Reading binder mutations against a Mor transcription activator domain-containing protein

Target, a Mor transcription activator domain-containing protein: MELSDETLQQIREMAAALLPPAEIAILISLPAGERSYFCDICRNHHHSPIYEAYHQGRLQTKFELRKTVIKLAKAGSPAAEPLADKYMKEQIIND

Starting minibinder: MNDDDEELDDDSIEFLELYNVYKQTKKTVTTTGDSELEEVADEVKSVLTNFFSMYKKYKKILKKQ

The two are predicted to dock like this:
Amino acid sequence: MELSDETLQQIREMAAALLPPAEIAILISLPAGERSYFCDICRNHHHSPIYEAYHQGRLQTKFELRKTVIKLAKAGSPAAEPLADKYMKEQIIND
Amino acid sequence: MNDDDEELDDDSIEFLELYNVYKQTKKTVTTTGDSELEEVADEVKSVLTNFFSMYKKYKKILKKQ
């Protein structure tokens, strides 16, 4: 499945809104018979430009949300401290 | 299986956790009057507002179909 650079950018933006692949497939007007394959590419085809666009958008938002939690904890929010600590420990594992 | 088993993935859970932390932080600001914490919380509100704006845009398009 090959999609235009314009469509790949739309996928990045929709994934940044944390939409699942099934909803993205509808929003980019894929024929119903192609949507299951699109979802499979998003999850499993690590070298596809579609996989890369989906995860780039999704991870951009995930990273921004985590930085925001850490910023609240540093400013003295008690509610943020346990969640910020969790994220910092998870980052060590990913490195 | 059923719609209840279609729980949010880790990324969506993290968004909901931030929203809850923001709400609790606003309560702390109200109780303590901490202006530095309030300033950071207002920045977080902007992040949440921008995300909801994008999310609602796409959900509205999906419902029109």

All structures and mutation effects here are computed predictions, not measurements.

1. How does mutating aspartate 11 to arginine, phenylalanine 15 to tyrosine and tyrosine 58 to valine alter the interaction? In the starting parent sequence, Asp11 forms salt bridges with target Arg58 and Lys62, Phe15 touches target Leu65, and Tyr58 covers target Met14, Ala17, Leu19 and Leu27. Prediction: The interaction weakens, and the mutations are dropped. Arg11 loses the salt bridges, Tyr15 only grazes Leu65, and Val58 reaches just Leu19. Charge repulsion and lost hydrophobic cover are both plausible causes.

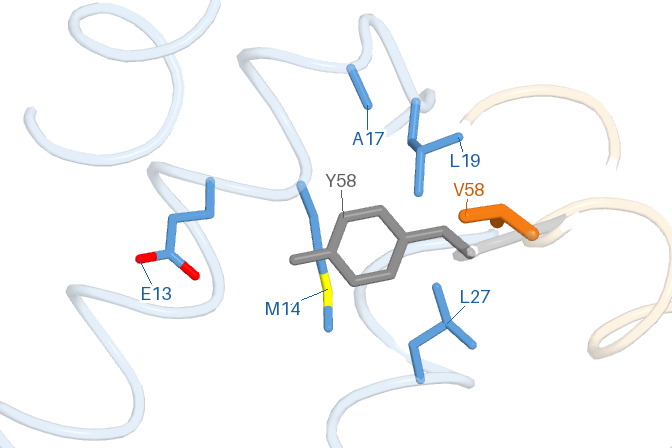
Tyrosine 58 to valine beside target Met14, Ala17, Leu19 and Leu27, with the old side chain gray, the new one orange and target residues blue. Here and below, any dashes link polar atoms that lie close in one sampled model; a bond that most other predictions lack is treated as absent in the text.

2. Is there any binding penalty from threonine 25 to asparagine, threonine 28 to isoleucine and valine 40 to lysine? Thr25 hydrogen bonds to target Ser77, Thr28 brushes target Pro78, and Val40 rests against target Lys71, Leu72 and Ala75. Prediction: Yes, a penalty, so the parent sequence stays. Asn25 keeps the hydrogen bond and adds Leu72, and Ile28 settles on Pro78, but Lys40 retains only Ala75. A charge in that largely nonpolar spot may be the cost, though it is not tested alone.

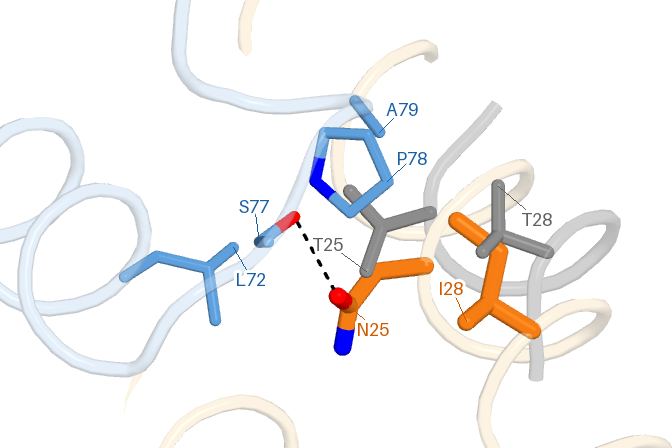
Threonine 25 to asparagine and threonine 28 to isoleucine, with target Leu72, Ser77, Pro78 and Ala79.

3. Which direction does binding move with leucine 37 to phenylalanine? Leu37, in the binder's second helix, lies against target Ala75, Gly76 and Ser77. Prediction: Downward, and leucine stays. Phe37 meets the same residues, so its contacts do not explain the drop. A rigid ring may fit this turn less comfortably.

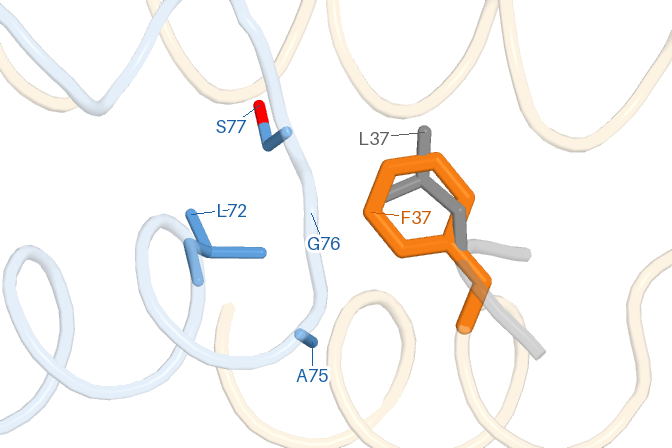
Leucine 37 to phenylalanine, with target Leu72, Ala75, Gly76 and Ser77.

4. Does isoleucine 61 to leucine leave binding intact? Ile61, late in the second helix, touches target Leu27. Prediction: Yes, essentially untouched, and the parent sequence stands. Leu61 only skims Leu27, which suggests that close contact here matters little.

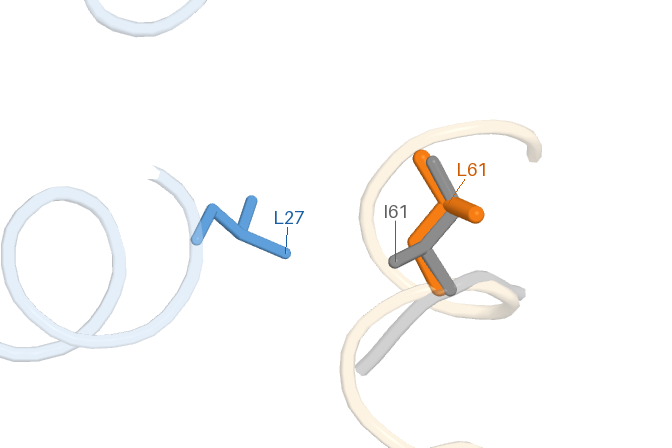
Isoleucine 61 to leucine, with target Leu27.

5. How does glutamate 14 to leucine alter the interaction? Glu14, in the first helix, leans on target Lys62 and forms a salt bridge with target Arg66. Prediction: It stays about the same, and the mutation is not kept. Leu14 meets target Leu65 and Tyr87 instead, perhaps trading a charge pair for hydrophobic contact of similar worth.

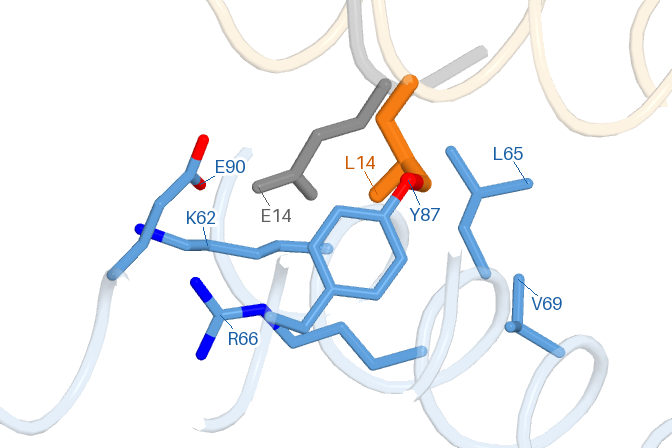
Glutamate 14 to leucine, with target Lys62, Leu65, Arg66 and Tyr87.

6. Is there any binding penalty from glutamate 43 to histidine? Glu43, in the second helix, forms a salt bridge with target Lys71. Prediction: None, and no bonus either, so glutamate stays. His43 hardly reaches the lysine. The bridge seems dispensable, as charge pairs often are when water competes for them.

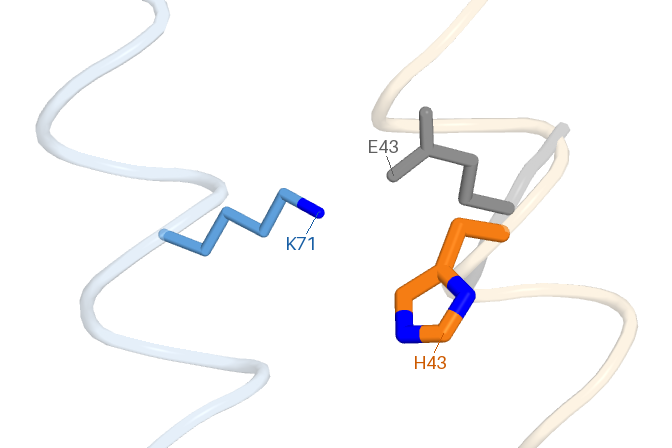
Glutamate 43 to histidine, with target Lys71.

7. Which direction does binding move with valine 21 to glutamine? Val21, in the first helix, sits on target Ala79 and Ala80. Prediction: Downward, and the mutation is set aside. Gln21 keeps those neighbors and adds target Leu83, but its polar amide probably gains little from these nonpolar side chains in return for shedding water.

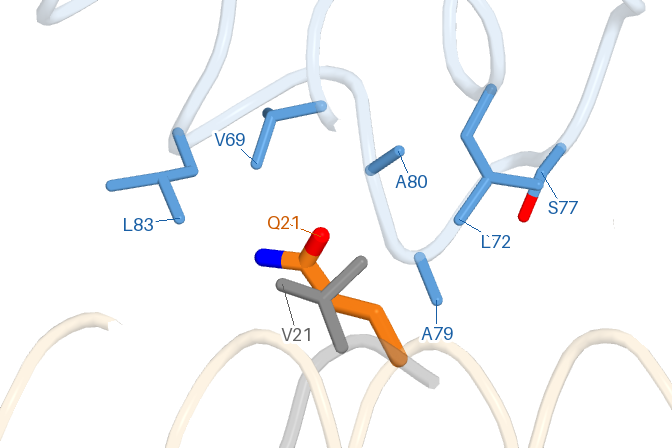
Valine 21 to glutamine, with target Ala79, Ala80 and Leu83.

8. Do valine 40 to tyrosine, valine 44 to phenylalanine and tyrosine 58 to asparagine leave binding intact? Along the second helix, Val40 contacts target Lys71, Leu72 and Ala75, Val44 contacts target Thr68 and Leu72, and Tyr58 covers the patch around target Leu19. Prediction: No, binding is badly impaired, and none is kept. Tyr40 loses Leu72, Phe44 adds target Val69, and Asn58 gives up target Met14 and Ala17. Binder Asp11 also loses its bridge to target Arg58. Crowding by the new rings, a less covered patch, or both could be responsible.

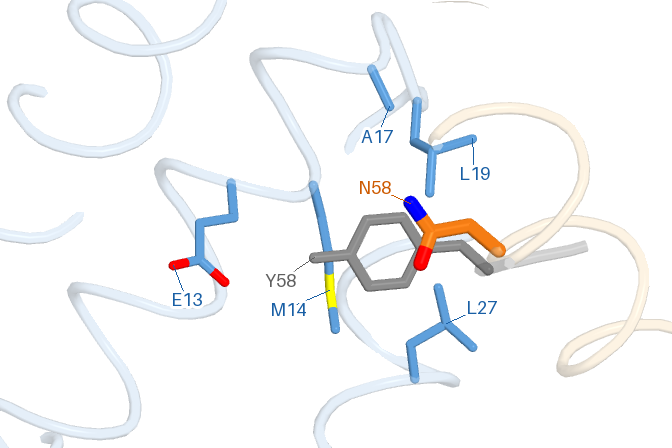
Tyrosine 58 to asparagine, with target Met14, Ala17, Leu19 and Leu27.

9. How does serine 12 to glutamine alter the interaction? Ser12, in the first helix, just brushes Leu18 in a target loop. Prediction: The interaction is enhanced, and this becomes the parent sequence. Gln12 lies against that leucine and hydrogen bonds to its backbone. The longer side chain likely spans a gap that serine cannot.

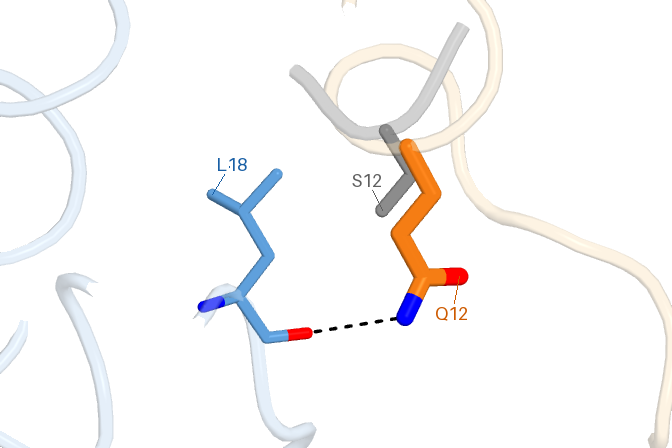
Serine 12 to glutamine, with target Leu18.

10. Is there any binding penalty from aspartate 11 to alanine, leucine 37 to isoleucine and alanine 41 to leucine? Asp11 pairs with target Arg58 and Lys62, Leu37 follows target Ala75 through Ser77, and Ala41 scarcely reaches target Leu72. Prediction: Yes, a penalty, and the parent sequence is retained. Leu41 now meets Leu72, but Ile37 loses Ser77, and Ala11 touches target Leu18 and Lys62 with no charge to offer. The missing salt bridges are a reasonable suspect, though the mutations cannot be separated.

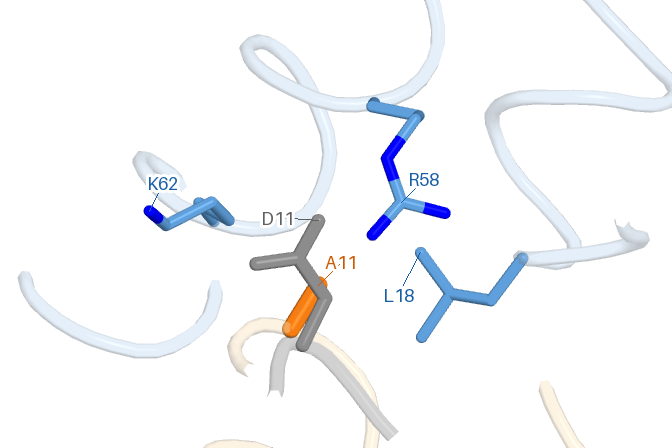
Aspartate 11 to alanine, with target Leu18, Arg58 and Lys62.

11. Which direction does binding move with aspartate 3 to phenylalanine, phenylalanine 15 to tryptophan and phenylalanine 51 to isoleucine? Asp3, in a loop, has no steady target contact. Phe15 touches target Leu18 and Leu65, while Phe51, in the second helix, touches target Ala17, Leu18 and Thr61. Prediction: Upward, and all three enter the parent sequence. Phe3 reaches target Leu18, Trp15 keeps its predecessor's partners, and Ile51 exchanges Ala17 for Leu65. Together they may bury the target leucines more fully, but no single mutation can take the credit.

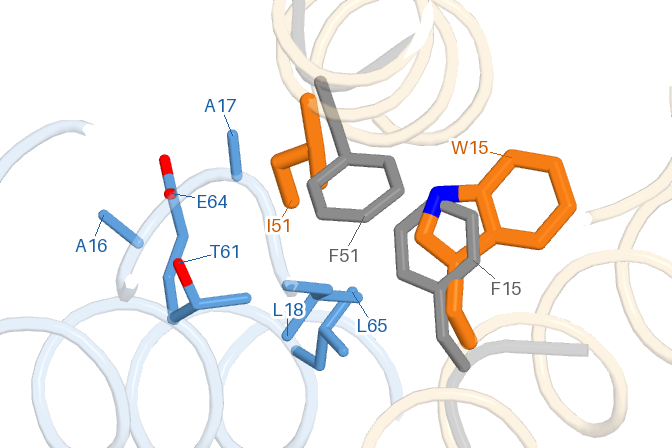
Phenylalanine 51 to isoleucine and phenylalanine 15 to tryptophan, with target Ala17, Leu18, Thr61 and Leu65.

12. Does valine 21 to isoleucine leave binding intact? Val21 still rests on target Ala79 and Ala80. Prediction: Yes, with little change, so valine stays. Ile21 adds target Leu83, as glutamine does, but without the penalty. That supports polarity as glutamine's problem.

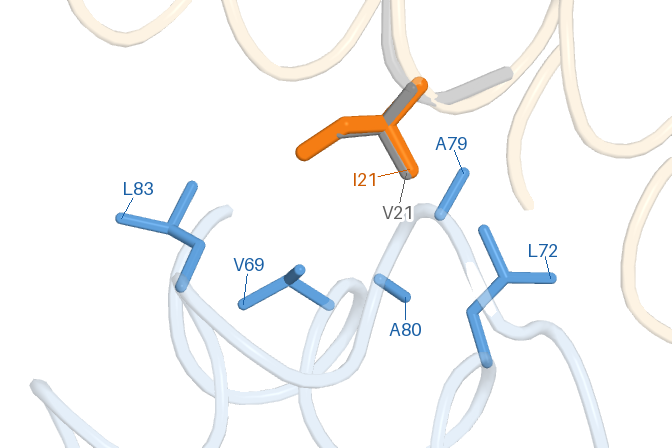
Valine 21 to isoleucine, with target Ala79, Ala80 and Leu83.

13. How do leucine 18 to phenylalanine, valine 21 to tryptophan and tyrosine 58 to asparagine alter the interaction? The binder's own Leu18, in the first helix, contacts target Leu65, Thr68 and Val69. Val21 meets target Ala79 and Ala80, and Tyr58 spans the patch around target Leu19. Prediction: It is greatly diminished, and the mutations are dropped. Both new rings reach further residues, including target Leu83, and Trp21 hydrogen bonds to the Ala79 backbone. However, binder Thr25 loses its bond to target Ser77, and Asn58 again misses target Met14 and Ala17. The bulk may displace the helix, compounding the loss of tyrosine.

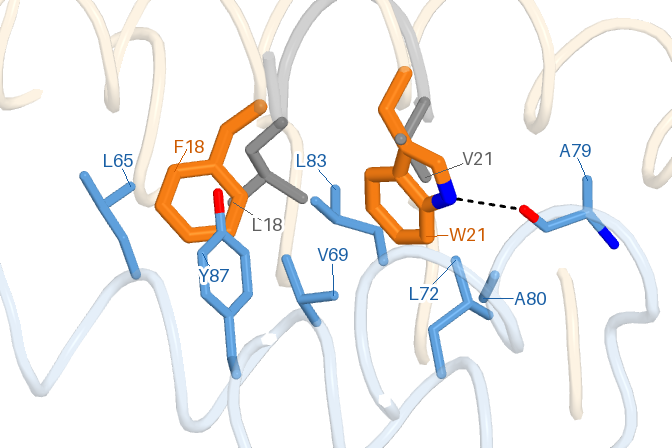
Valine 21 to tryptophan and leucine 18 to phenylalanine, with target Leu65, Val69, Ala79, Leu83 and Tyr87.

14. Is there any binding penalty from tyrosine 55 to arginine? Tyr55, in the second helix, lies against target Leu19. Prediction: Yes, a large one, and tyrosine stays. Arg55 hydrogen bonds to the backbone of target Leu18 but leaves Leu19, while binder Phe3 and Gln12 lose their packing against target Leu18. A hydrogen bond apparently cannot replace nonpolar cover on this loop.

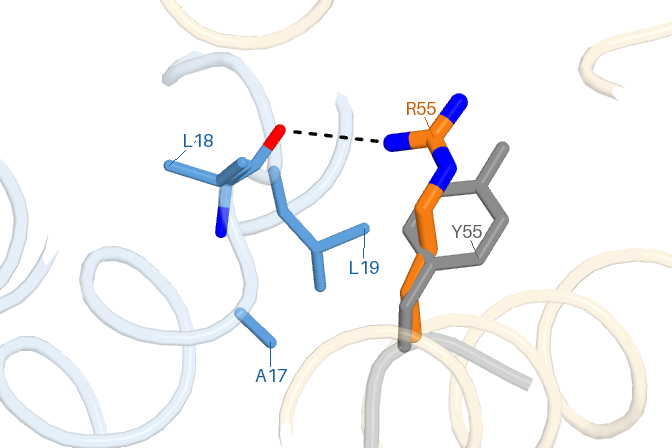
Tyrosine 55 to arginine, with target Ala17, Leu18 and Leu19.

15. Which direction does binding move with valine 44 to threonine? Val44 sits against target Thr68 and Leu72. Prediction: Upward, and the mutation joins the parent sequence. Thr44 has the same partners, so the contacts leave the gain unexplained. Threonine keeps valine's shape, and its hydroxyl might suit a partly exposed site.

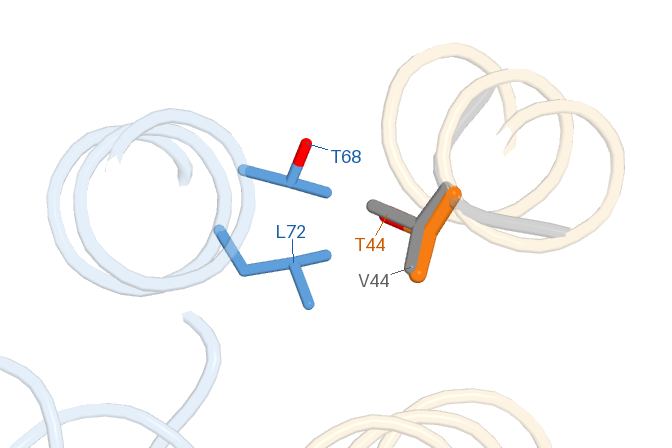
Valine 44 to threonine, with target Thr68 and Leu72.

16. Does isoleucine 51 to phenylalanine leave binding intact? Ile51 contacts target Leu18, Thr61 and Leu65. Prediction: Yes, essentially unchanged, and isoleucine stays. The restored ring swaps Leu65 for target Ala17. This hints that the gain in trial 11 owes more to binder Phe3, Trp15 or both.

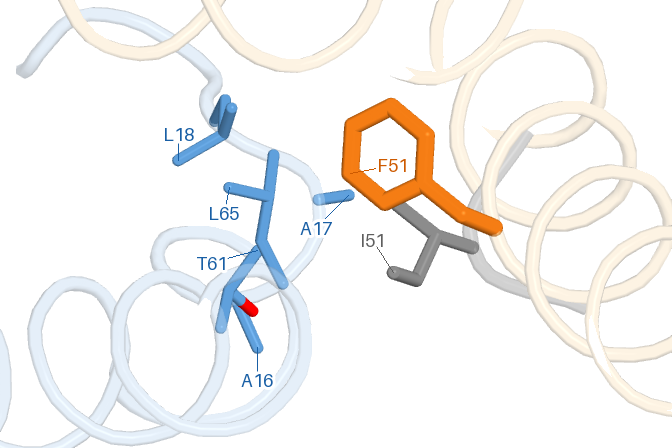
Isoleucine 51 to phenylalanine, with target Ala17, Leu18, Thr61 and Leu65.

The best design comes from trial 15 and carries Phe3, Gln12, Trp15, Thr44 and Ile51. It is predicted to bind far better than the starting sequence, with a confidently modelled interface.

Best sequence: MNFDDEELDDDQIEWLELYNVYKQTKKTVTTTGDSELEEVADETKSVLTNIFSMYKKYKKILKKQ

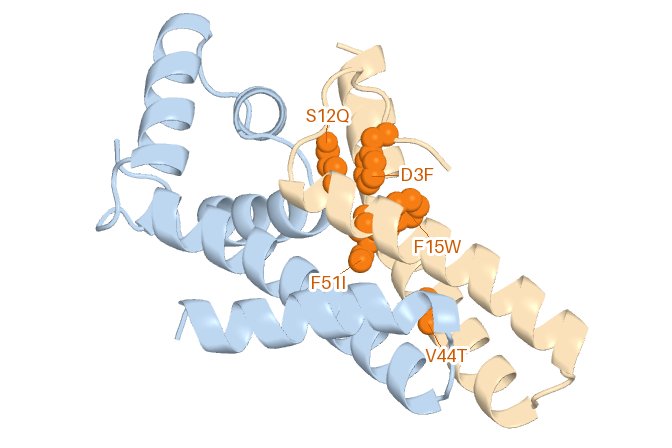
The final complex, with the target pale blue, the binder pale orange and side chains that differ from the start as orange spheres.

The predictions favor a binder that wraps the target's Leu18 and Leu19 loop and its hydrophobic surroundings. That means tyrosine at binder position 55, glutamine at 12 to reach the loop backbone, and isoleucine or phenylalanine at 51. Aromatic residues at 3, 15 and 58 also look favorable, as does aspartate at 11 facing target Arg58 and Lys62, though that evidence comes only from combined mutations.

Along the target from Thr68 to Ala80, the predictions prefer modest binder side chains: valine or isoleucine at 21, leucine at 37, threonine at 44, and probably leucine at 18 and valine at 40. Binder positions 14, 43 and 61 tolerate the replacements tried. The predictions argue against arginine at 55, a polar amide at 21 and phenylalanine at 37, and less directly against shrinking 58, removing the negative charge at 11, or putting large rings at 18, 21, 40 and 44.